Mutating a nanobody against a cyanobacterial toxin

The target was a toxin from Cyanophyceae: MSKEHRNVKLTLQAEEEFLEIYLYGKENWGKERAELFIIALYERFRLLCNNPEIGRKRDEFYPGCRSWIFENYVIFYQIKDTELEIIGVIHGSKDINLSR

The starting nanobody, numbered sequentially along its chain, was: QVQLQESGGGLVQPGGSLRLSCAASGRAFRFYTMGWFRQAPGKGREFVASISPFGGGTDYTDSVKGRFTISRDNAKNTMYLQMNNLKPEDTATYYCARDRDILGGSPIEGYDHWGQGTQVTVSS

Modelled complex:
Amino acid sequence: MSKEHRNVKLTLQAEEEFLEIYLYGKENWGKERAELFIIALYERFRLLCNNPEIGRKRDEFYPGCRSWIFENYVIFYQIKDTELEIIGVIHGSKDINLSR
Amino acid sequence: QVQLQESGGGLVQPGGSLRLSCAASGRAFRFYTMGWFRQAPGKGREFVASISPFGGGTDYTDSVKGRFTISRDNAKNTMYLQMNNLKPEDTATYYCARDRDILGGSPIEGYDHWGQGTQVTVSS
């Protein structure tokens, strides 16, 4: 049974947030630890691809939006046929603003 | 959507060198595998070299190993191909490409963003 391969796709906002997380980590913890954190975050996206319905429903932001907590961040995503779309990766201390 | 623009092609004599550049739009460049492909007249597009994010490695087609070096400058959102000891058989249009998946390390057929190409001609 082959539902195993959804691609991970980041919106423009999520890409910017991914970069900001990396740059923050590089400045505060060093390049190597920042890279490990980004890899771990990506691995969480892959885990969500495998079981995408485990995230909390967040339809108040988008119809079909779901969220999952990872470390101090909340991953916002949407399930699509061939991909898991990452809408945002927002630090838990910030107000949630999901563009488009 | 990302846009890719190659530059640095030209006419060069056998044994010469050229350095190709690929400028990428978007600030997430550093997280994607990037590649160089080429297409000679009357032939299909073939893989030349790739470079993974975070120093994950490089790969080259056999005919260019030892002569071509792929590199990237993440601060400038730019990938490079240093081509040394060029041969007439290196004559082609060279394309840069980006893998579809952030950090994904997809197979070569997973490249879905392409530049317009830059011509390299190696002629006596």

All structures and binding effects here were predicted rather than measured, and they may be mistaken.

The first candidate, Arg30Phe + Gly104Leu, lowered computed binding. In CDR1, Phe30 removed a positive charge near target Lys26 and reached target Leu19 as well as Tyr22. In CDR3, Leu104 settled against target Tyr42, but its neighbor Leu103 lost target Phe18 and Ile38, so the added bulk may have displaced useful packing.

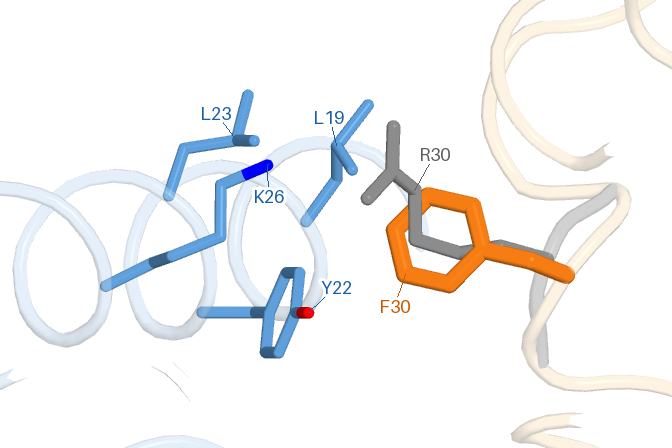
Arg30Phe near target Leu19, Tyr22 and Lys26, with the old side chain gray, the new one orange and target residues blue. The close-ups each come from a single predicted structure, whose polar contacts are dashed; the text counts only contacts that most of the models share.

With Phe31Pro + Asp101Val + Leu103Tyr, computed binding fell sharply, and the complex could not be modelled reliably. In the parent, Phe31 had lain against target Phe18, Leu19, Tyr22 and Ile38, Leu103 had shared that hydrophobic patch, and Asp101 had touched target Asn7. Losing the Phe31 ring was a plausible cause, though an untested one.

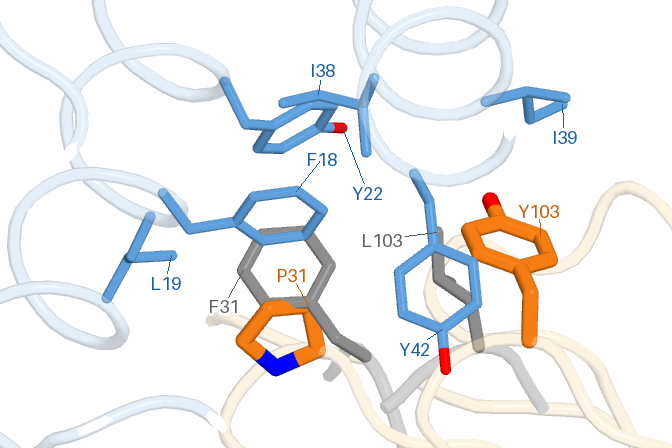
Leu103Tyr and Phe31Pro with target Phe18, Leu19, Tyr22, Ile38 and Tyr42.

Arg27Tyr + Arg30Ile was expected to be a stronger binder and became the parent. Ile30 kept the contact with target Tyr22 without placing a like charge beside Lys26, which probably helped. Tyr27 gave up a salt bridge to target Glu16 and only grazed Glu15, while the backbone of binder Ala28 gained a hydrogen bond to that glutamate.

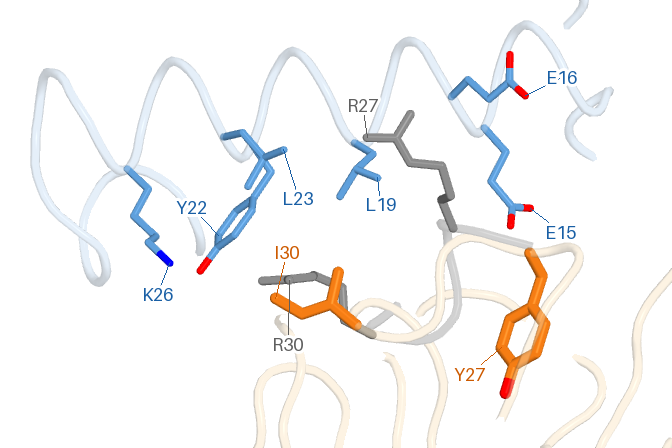
Arg30Ile and Arg27Tyr with target Glu15, Glu16, Tyr22 and Lys26.

Computed binding went down with Tyr27Arg + Ala28Tyr. Arg27 recovered its salt bridge to target Glu16, and Tyr28 hydrogen-bonded to the same residue. However, position 28 lost its backbone bond to target Glu15, and binder Tyr32 no longer pressed against Glu15, which may have outweighed the gains.

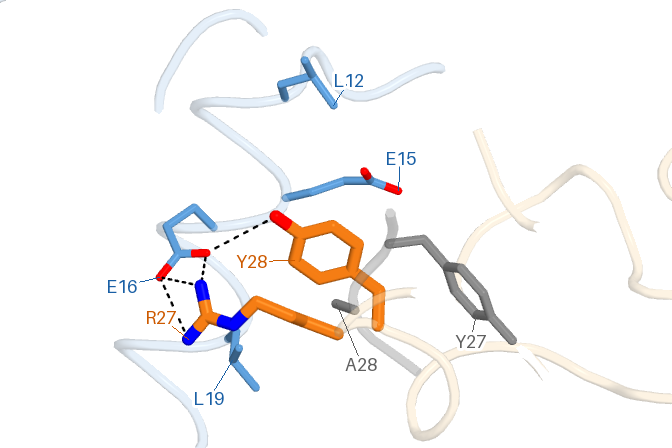
Ala28Tyr and Tyr27Arg with target Glu15, Glu16 and Leu19.

Tyr27Arg + Ile102Val also gave a weaker predicted binder. The shorter Val102 in CDR3 traded target Glu15 for Val8 while keeping Leu10, Phe18 and Tyr42. Arg27 again paired with target Glu16, and again the binder's backbone bond from position 28 to Glu15 disappeared. Binder Leu103 swapped target Phe18 for Ile38.

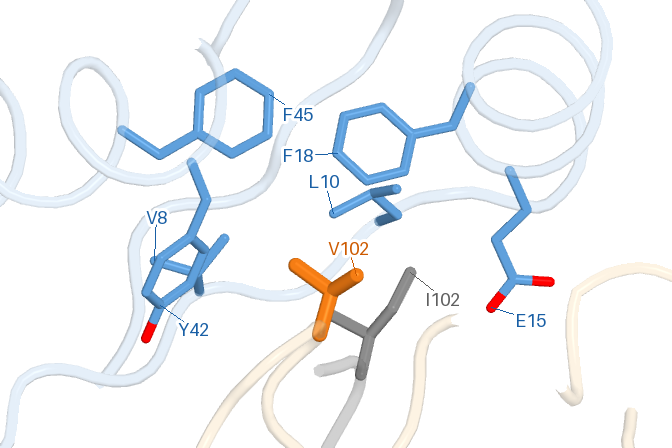
Ile102Val with target Val8, Leu10, Glu15, Phe18 and Tyr42.

Ala28Tyr + Ile102Val + Gly110Asn raised computed binding and was carried forward. The nanobody shifted on the target. Val102 now made a backbone-to-backbone hydrogen bond with Val8 on a target strand, and Asn110 hydrogen-bonded to neighboring Asn7, where glycine had made no lasting contact. Tyr28 covered target Glu15, Glu16 and Leu19, and the backbone of binder Phe31 bonded to target Tyr42. Tyr28 and Val102 had each appeared in a weaker candidate, so their value seemed to depend on the accompanying mutations or the new pose.

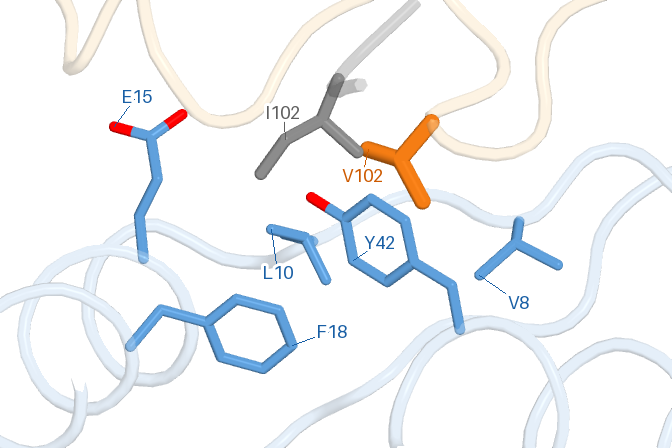
Ile102Val with target Val8, Leu10, Phe18 and Tyr42.

Next, Tyr27Arg + Phe54Pro increased computed binding, making it the new parent. Arg27 lay along target Leu19 without a salt bridge. In CDR2, Pro54 kept target Glu35 and Ile39 but gave up Tyr22 and Ile38. Binder Ile30 now reached Ile38, and Leu103 reached target Phe45. The compact proline may have let the surrounding side chains seat more closely.

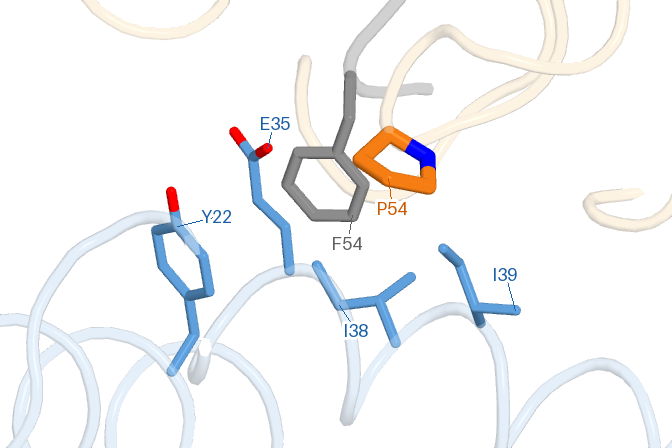
Phe54Pro with target Tyr22, Glu35, Ile38 and Ile39.

Pro54Val + Val102Ser was expected to be a much weaker binder. Ser102 preserved the backbone bond to target Val8 but lost valine's packing against Val8, Leu10, Tyr42 and Phe45, a greasy surface poorly suited to a small hydroxyl group. Val54 picked up target Ile38 as binder Ile30 lost it, and Leu103 left target Phe45.

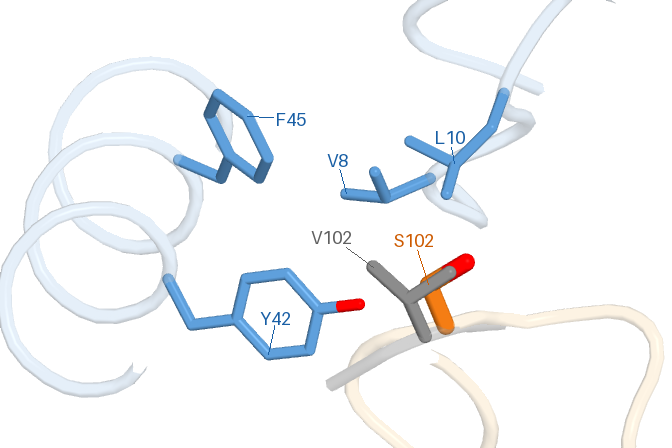
Val102Ser with target Val8, Leu10, Tyr42 and Phe45.

Pro54Gly + Arg100Ile brought computed binding down. Gly54, flexible and without a side chain, no longer held target Glu35 and Ile39, and binder Ile30 came away from target Ile38. Ile100 rested against target Lys9, which arginine had only brushed, but this apparently did not compensate.

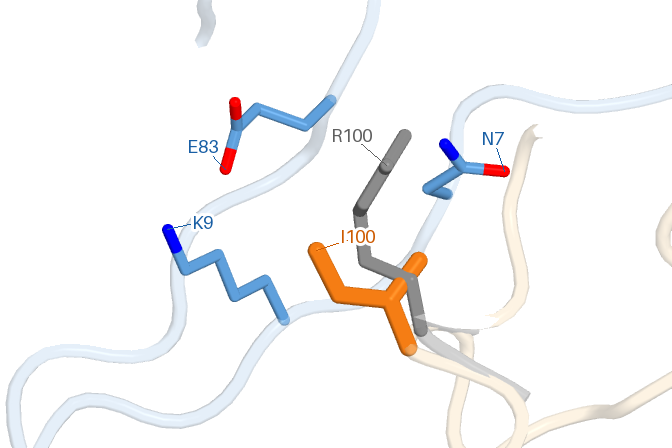
Arg100Ile with target Asn7, Lys9 and Glu83.

A large drop in computed binding followed Tyr32Val + Arg100Ser. Valine could not reproduce the hydrogen bond from CDR1's Tyr32 to target Glu15, although binder Arg98 formed a salt bridge there. Ser100, like the arginine, hardly met the target. Binder Ile30, Leu103 and Asn110 all lost contacts, suggesting a loosening across the interface.

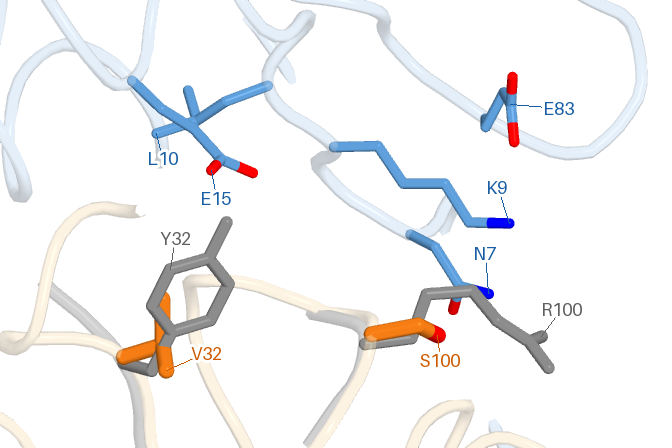
Arg100Ser and Tyr32Val with target Asn7, Lys9, Glu15 and Glu83.

Tyr28Asn + Val102Lys cut computed binding severely and yielded no trustworthy pose. Lysine would have put a long, charged side chain where valine fitted among target Val8, Leu10, Tyr42 and Phe45. Asparagine offered less surface than tyrosine for covering target Glu15, Glu16 and Leu19. Either could have been responsible.

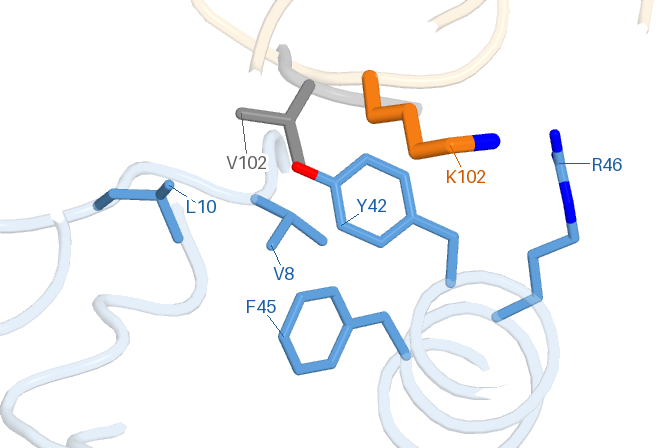
Val102Lys, laid onto the parent's pose, with target Val8, Leu10, Tyr42 and Phe45.

For Tyr28Leu + Leu103Met, computed binding was far below the parent's. Leu28 kept target Glu15 and Leu19 but fell short of Glu16. Met103 retained leucine's packing against target Val8, Tyr42, Phe45 and Arg46 and added His5, but lacked its backbone hydrogen bond to Arg46. These modest differences did not readily explain so large a drop.

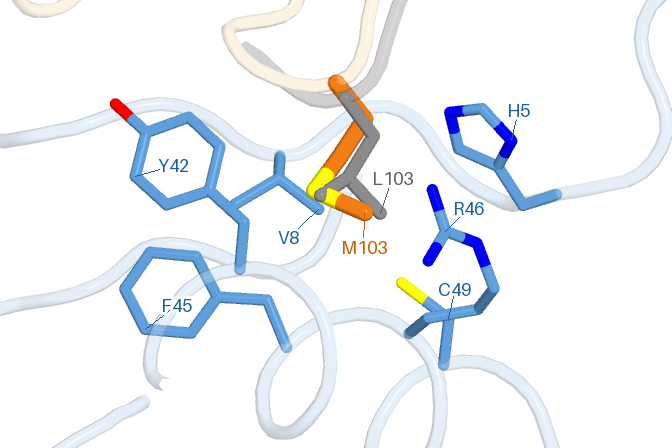
Leu103Met with target His5, Val8, Tyr42, Phe45 and Arg46.

Leu103Glu + Ser106Leu made a much weaker predicted binder, whose placement was uncertain. Ser106 had only skimmed target Asn7, whereas Leu103 had been nestled among target Val8, Tyr42, Phe45 and Arg46. Burying a carboxylate in that largely nonpolar site was probably costly, even with an arginine nearby.

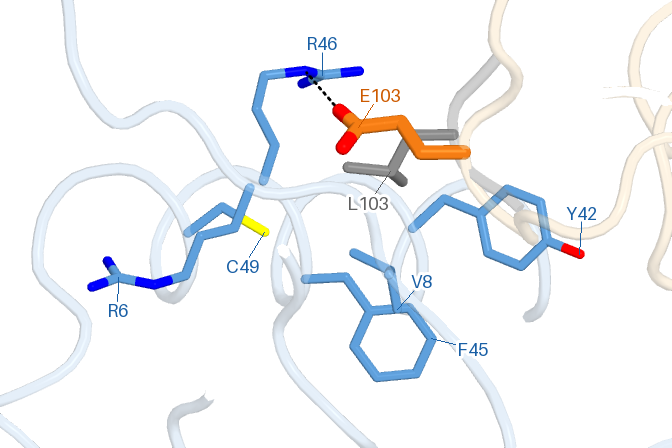
Leu103Glu with target Val8, Tyr42, Phe45 and Arg46.

Computed binding declined with Tyr28Thr + Pro54Tyr + Arg100Lys. Thr28 hydrogen-bonded to target Glu15 but lost Glu16 and Leu19, and Lys100 formed a salt bridge with target Glu83. Tyr54 took over target Ile38 from binder Ile30, while binder Pro53 left target Tyr42. The new polar contacts seemed not to repay the lost packing.

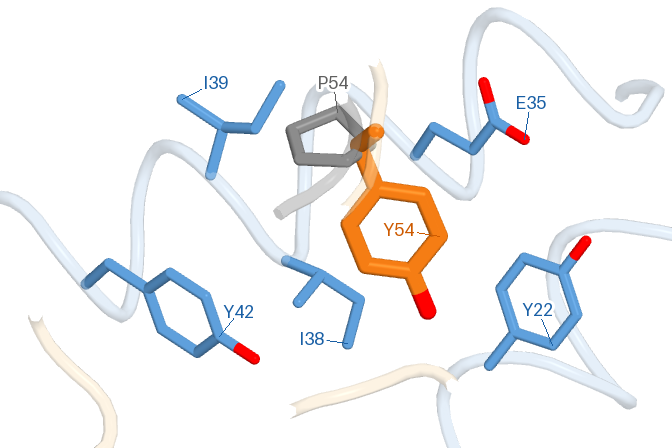
Pro54Tyr with target Tyr22, Glu35, Ile38, Ile39 and Tyr42.

Tyr28Arg + Leu103Phe sent computed binding steeply down. Arg28 touched only target Leu19 and paired with neither nearby glutamate. Phe103 lost target Phe45 and the backbone bond to Arg46, perhaps because its rigid ring fitted poorly. Binder Asn110 also lost its bond to target Asn7, and binder Arg100 came close to the like charge of target Lys9.

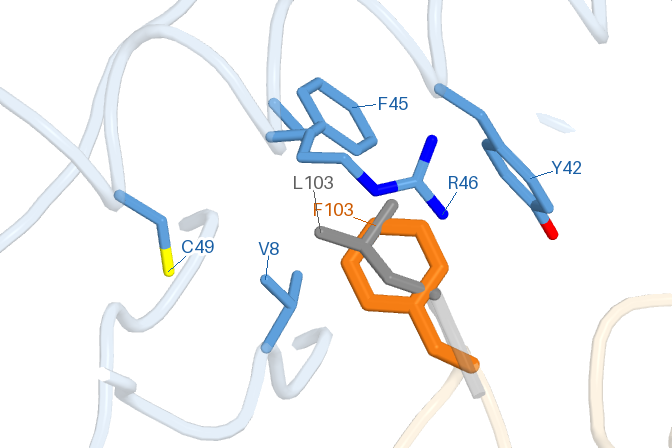
Leu103Phe with target Val8, Tyr42, Phe45 and Arg46.

Thr33Ala + Asp101Asn + Asn110Leu left computed binding about level, and the parent was kept. Position 33 had no stable target contact either way. Asn101 matched aspartate in touching target Asn7 and hydrogen-bonding to the Val8 backbone, so the charge appeared dispensable. Leu110 gave up the bond to target Asn7, suggesting that it was not essential either.

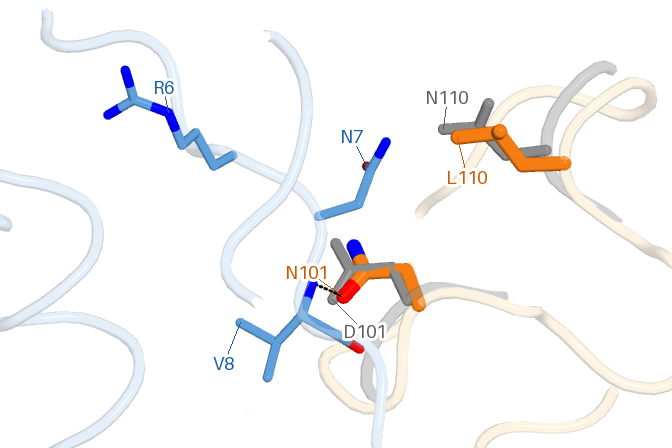
Asp101Asn and Asn110Leu with target Arg6, Asn7 and Val8.

Tyr32Arg + Pro53Trp was expected to bind far more weakly. Arg32 replaced the hydrogen bond to target Glu15 with a salt bridge, and Trp53 lay against target Tyr22, Glu35 and Ile38 instead of Tyr42. The nanobody moved, possibly to accommodate the large indole, and binder Arg27 and Tyr28 both lost target Leu19, with Tyr28 also leaving Glu15.

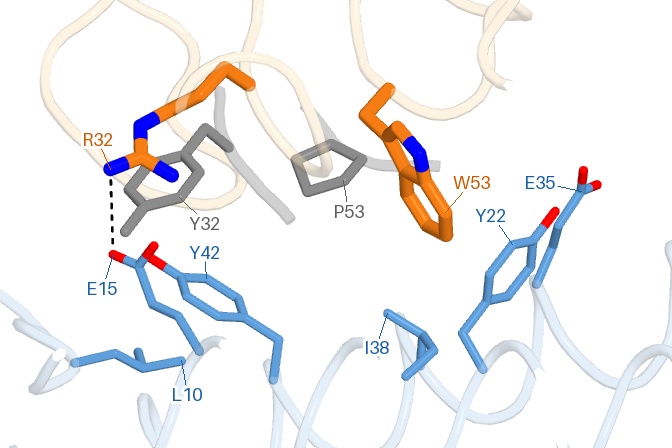
Pro53Trp and Tyr32Arg with target Glu15, Tyr22, Glu35, Ile38 and Tyr42.

Computed binding hardly changed with Arg27Gln + Ile30Val, so the parent stayed. Gln27 lay along target Leu19 as arginine had, and Val30 still reached target Tyr22 and Ile38. Binder Asn74 gained a hydrogen bond to target Glu35. Both mutations preserved the packing, which likely explained the tolerance.

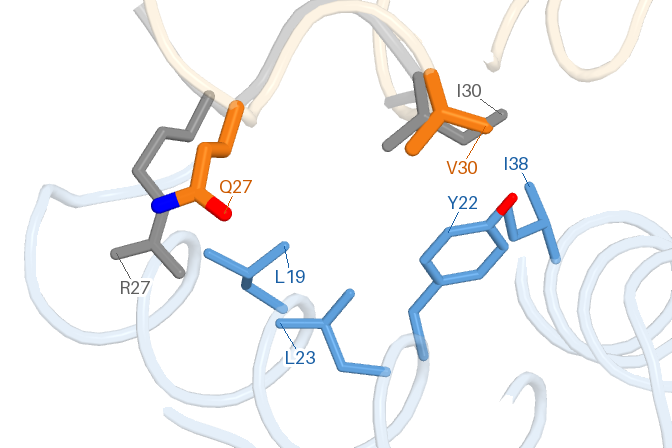
Ile30Val and Arg27Gln with target Leu19, Tyr22 and Ile38.

Arg27Lys + Leu103Met roughly matched the parent in computed binding and was not adopted. Lys27 kept target Leu19. Met103 contacted target His5, Val8, Phe45 and Arg46, but lost Tyr42 and the backbone bond to Arg46. Since methionine was tolerated here, Tyr28Leu became the likelier cause of the earlier drop with Tyr28Leu + Leu103Met.

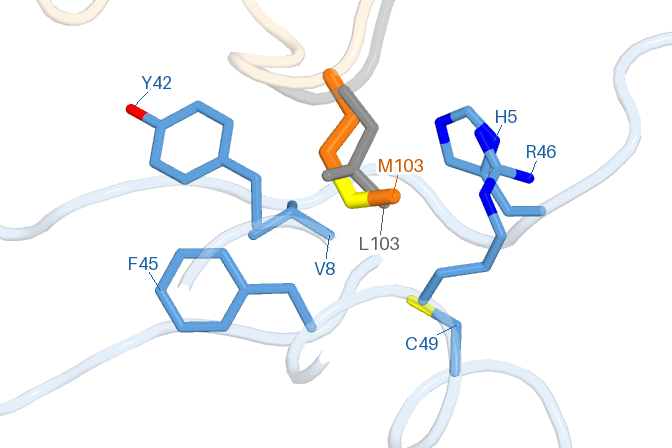
Leu103Met with target His5, Val8, Phe45 and Arg46.

The best design overall carried Ala28Tyr + Arg30Ile + Phe54Pro + Ile102Val + Gly110Asn, with position 27 back at arginine. It had a confidently modelled interface and was expected to be a much stronger binder than the start: QVQLQESGGGLVQPGGSLRLSCAASGRYFIFYTMGWFRQAPGKGREFVASISPPGGGTDYTDSVKGRFTISRDNAKNTMYLQMNNLKPEDTATYYCARDRDVLGGSPIENYDHWGQGTQVTVSS

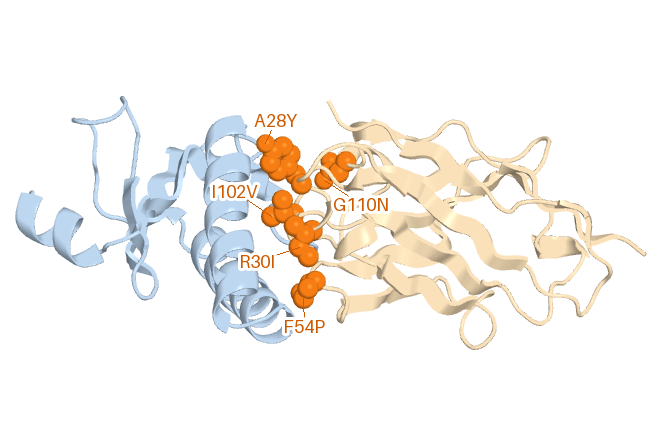
The final complex, with the target pale blue, the nanobody pale orange and side chains that differ from the start as orange spheres.

The predictions favored hydrophobic packing across the target's helices, joined to hydrogen bonds along its strand at Val8. In CDR1, they favored Tyr28 over target Glu15, Glu16 and Leu19, isoleucine or valine at 30 against target Tyr22 and Ile38, Phe31 in the patch around target Phe18, and Tyr32 bonded to target Glu15. In CDR2, compact prolines at 53 and 54 suited target Tyr42, Glu35 and Ile39. In CDR3, they favored aspartate or asparagine at 101 for the target's Val8 backbone, valine at 102, and leucine or methionine at 103 against target Val8 and Phase-neighboring residues Phe45 and Arg46. Binder positions 27, 33 and 110 were more forgiving.

Because mutations always came in groups, the things to avoid remained inferences: polar or charged side chains at 102, glutamate or aromatic rings at 103, a bulky residue at 53, and replacing Tyr28, Phe31, Tyr32 or Pro54 in the nanobody. New salt bridges repeatedly failed to rescue computed binding when packing was lost elsewhere.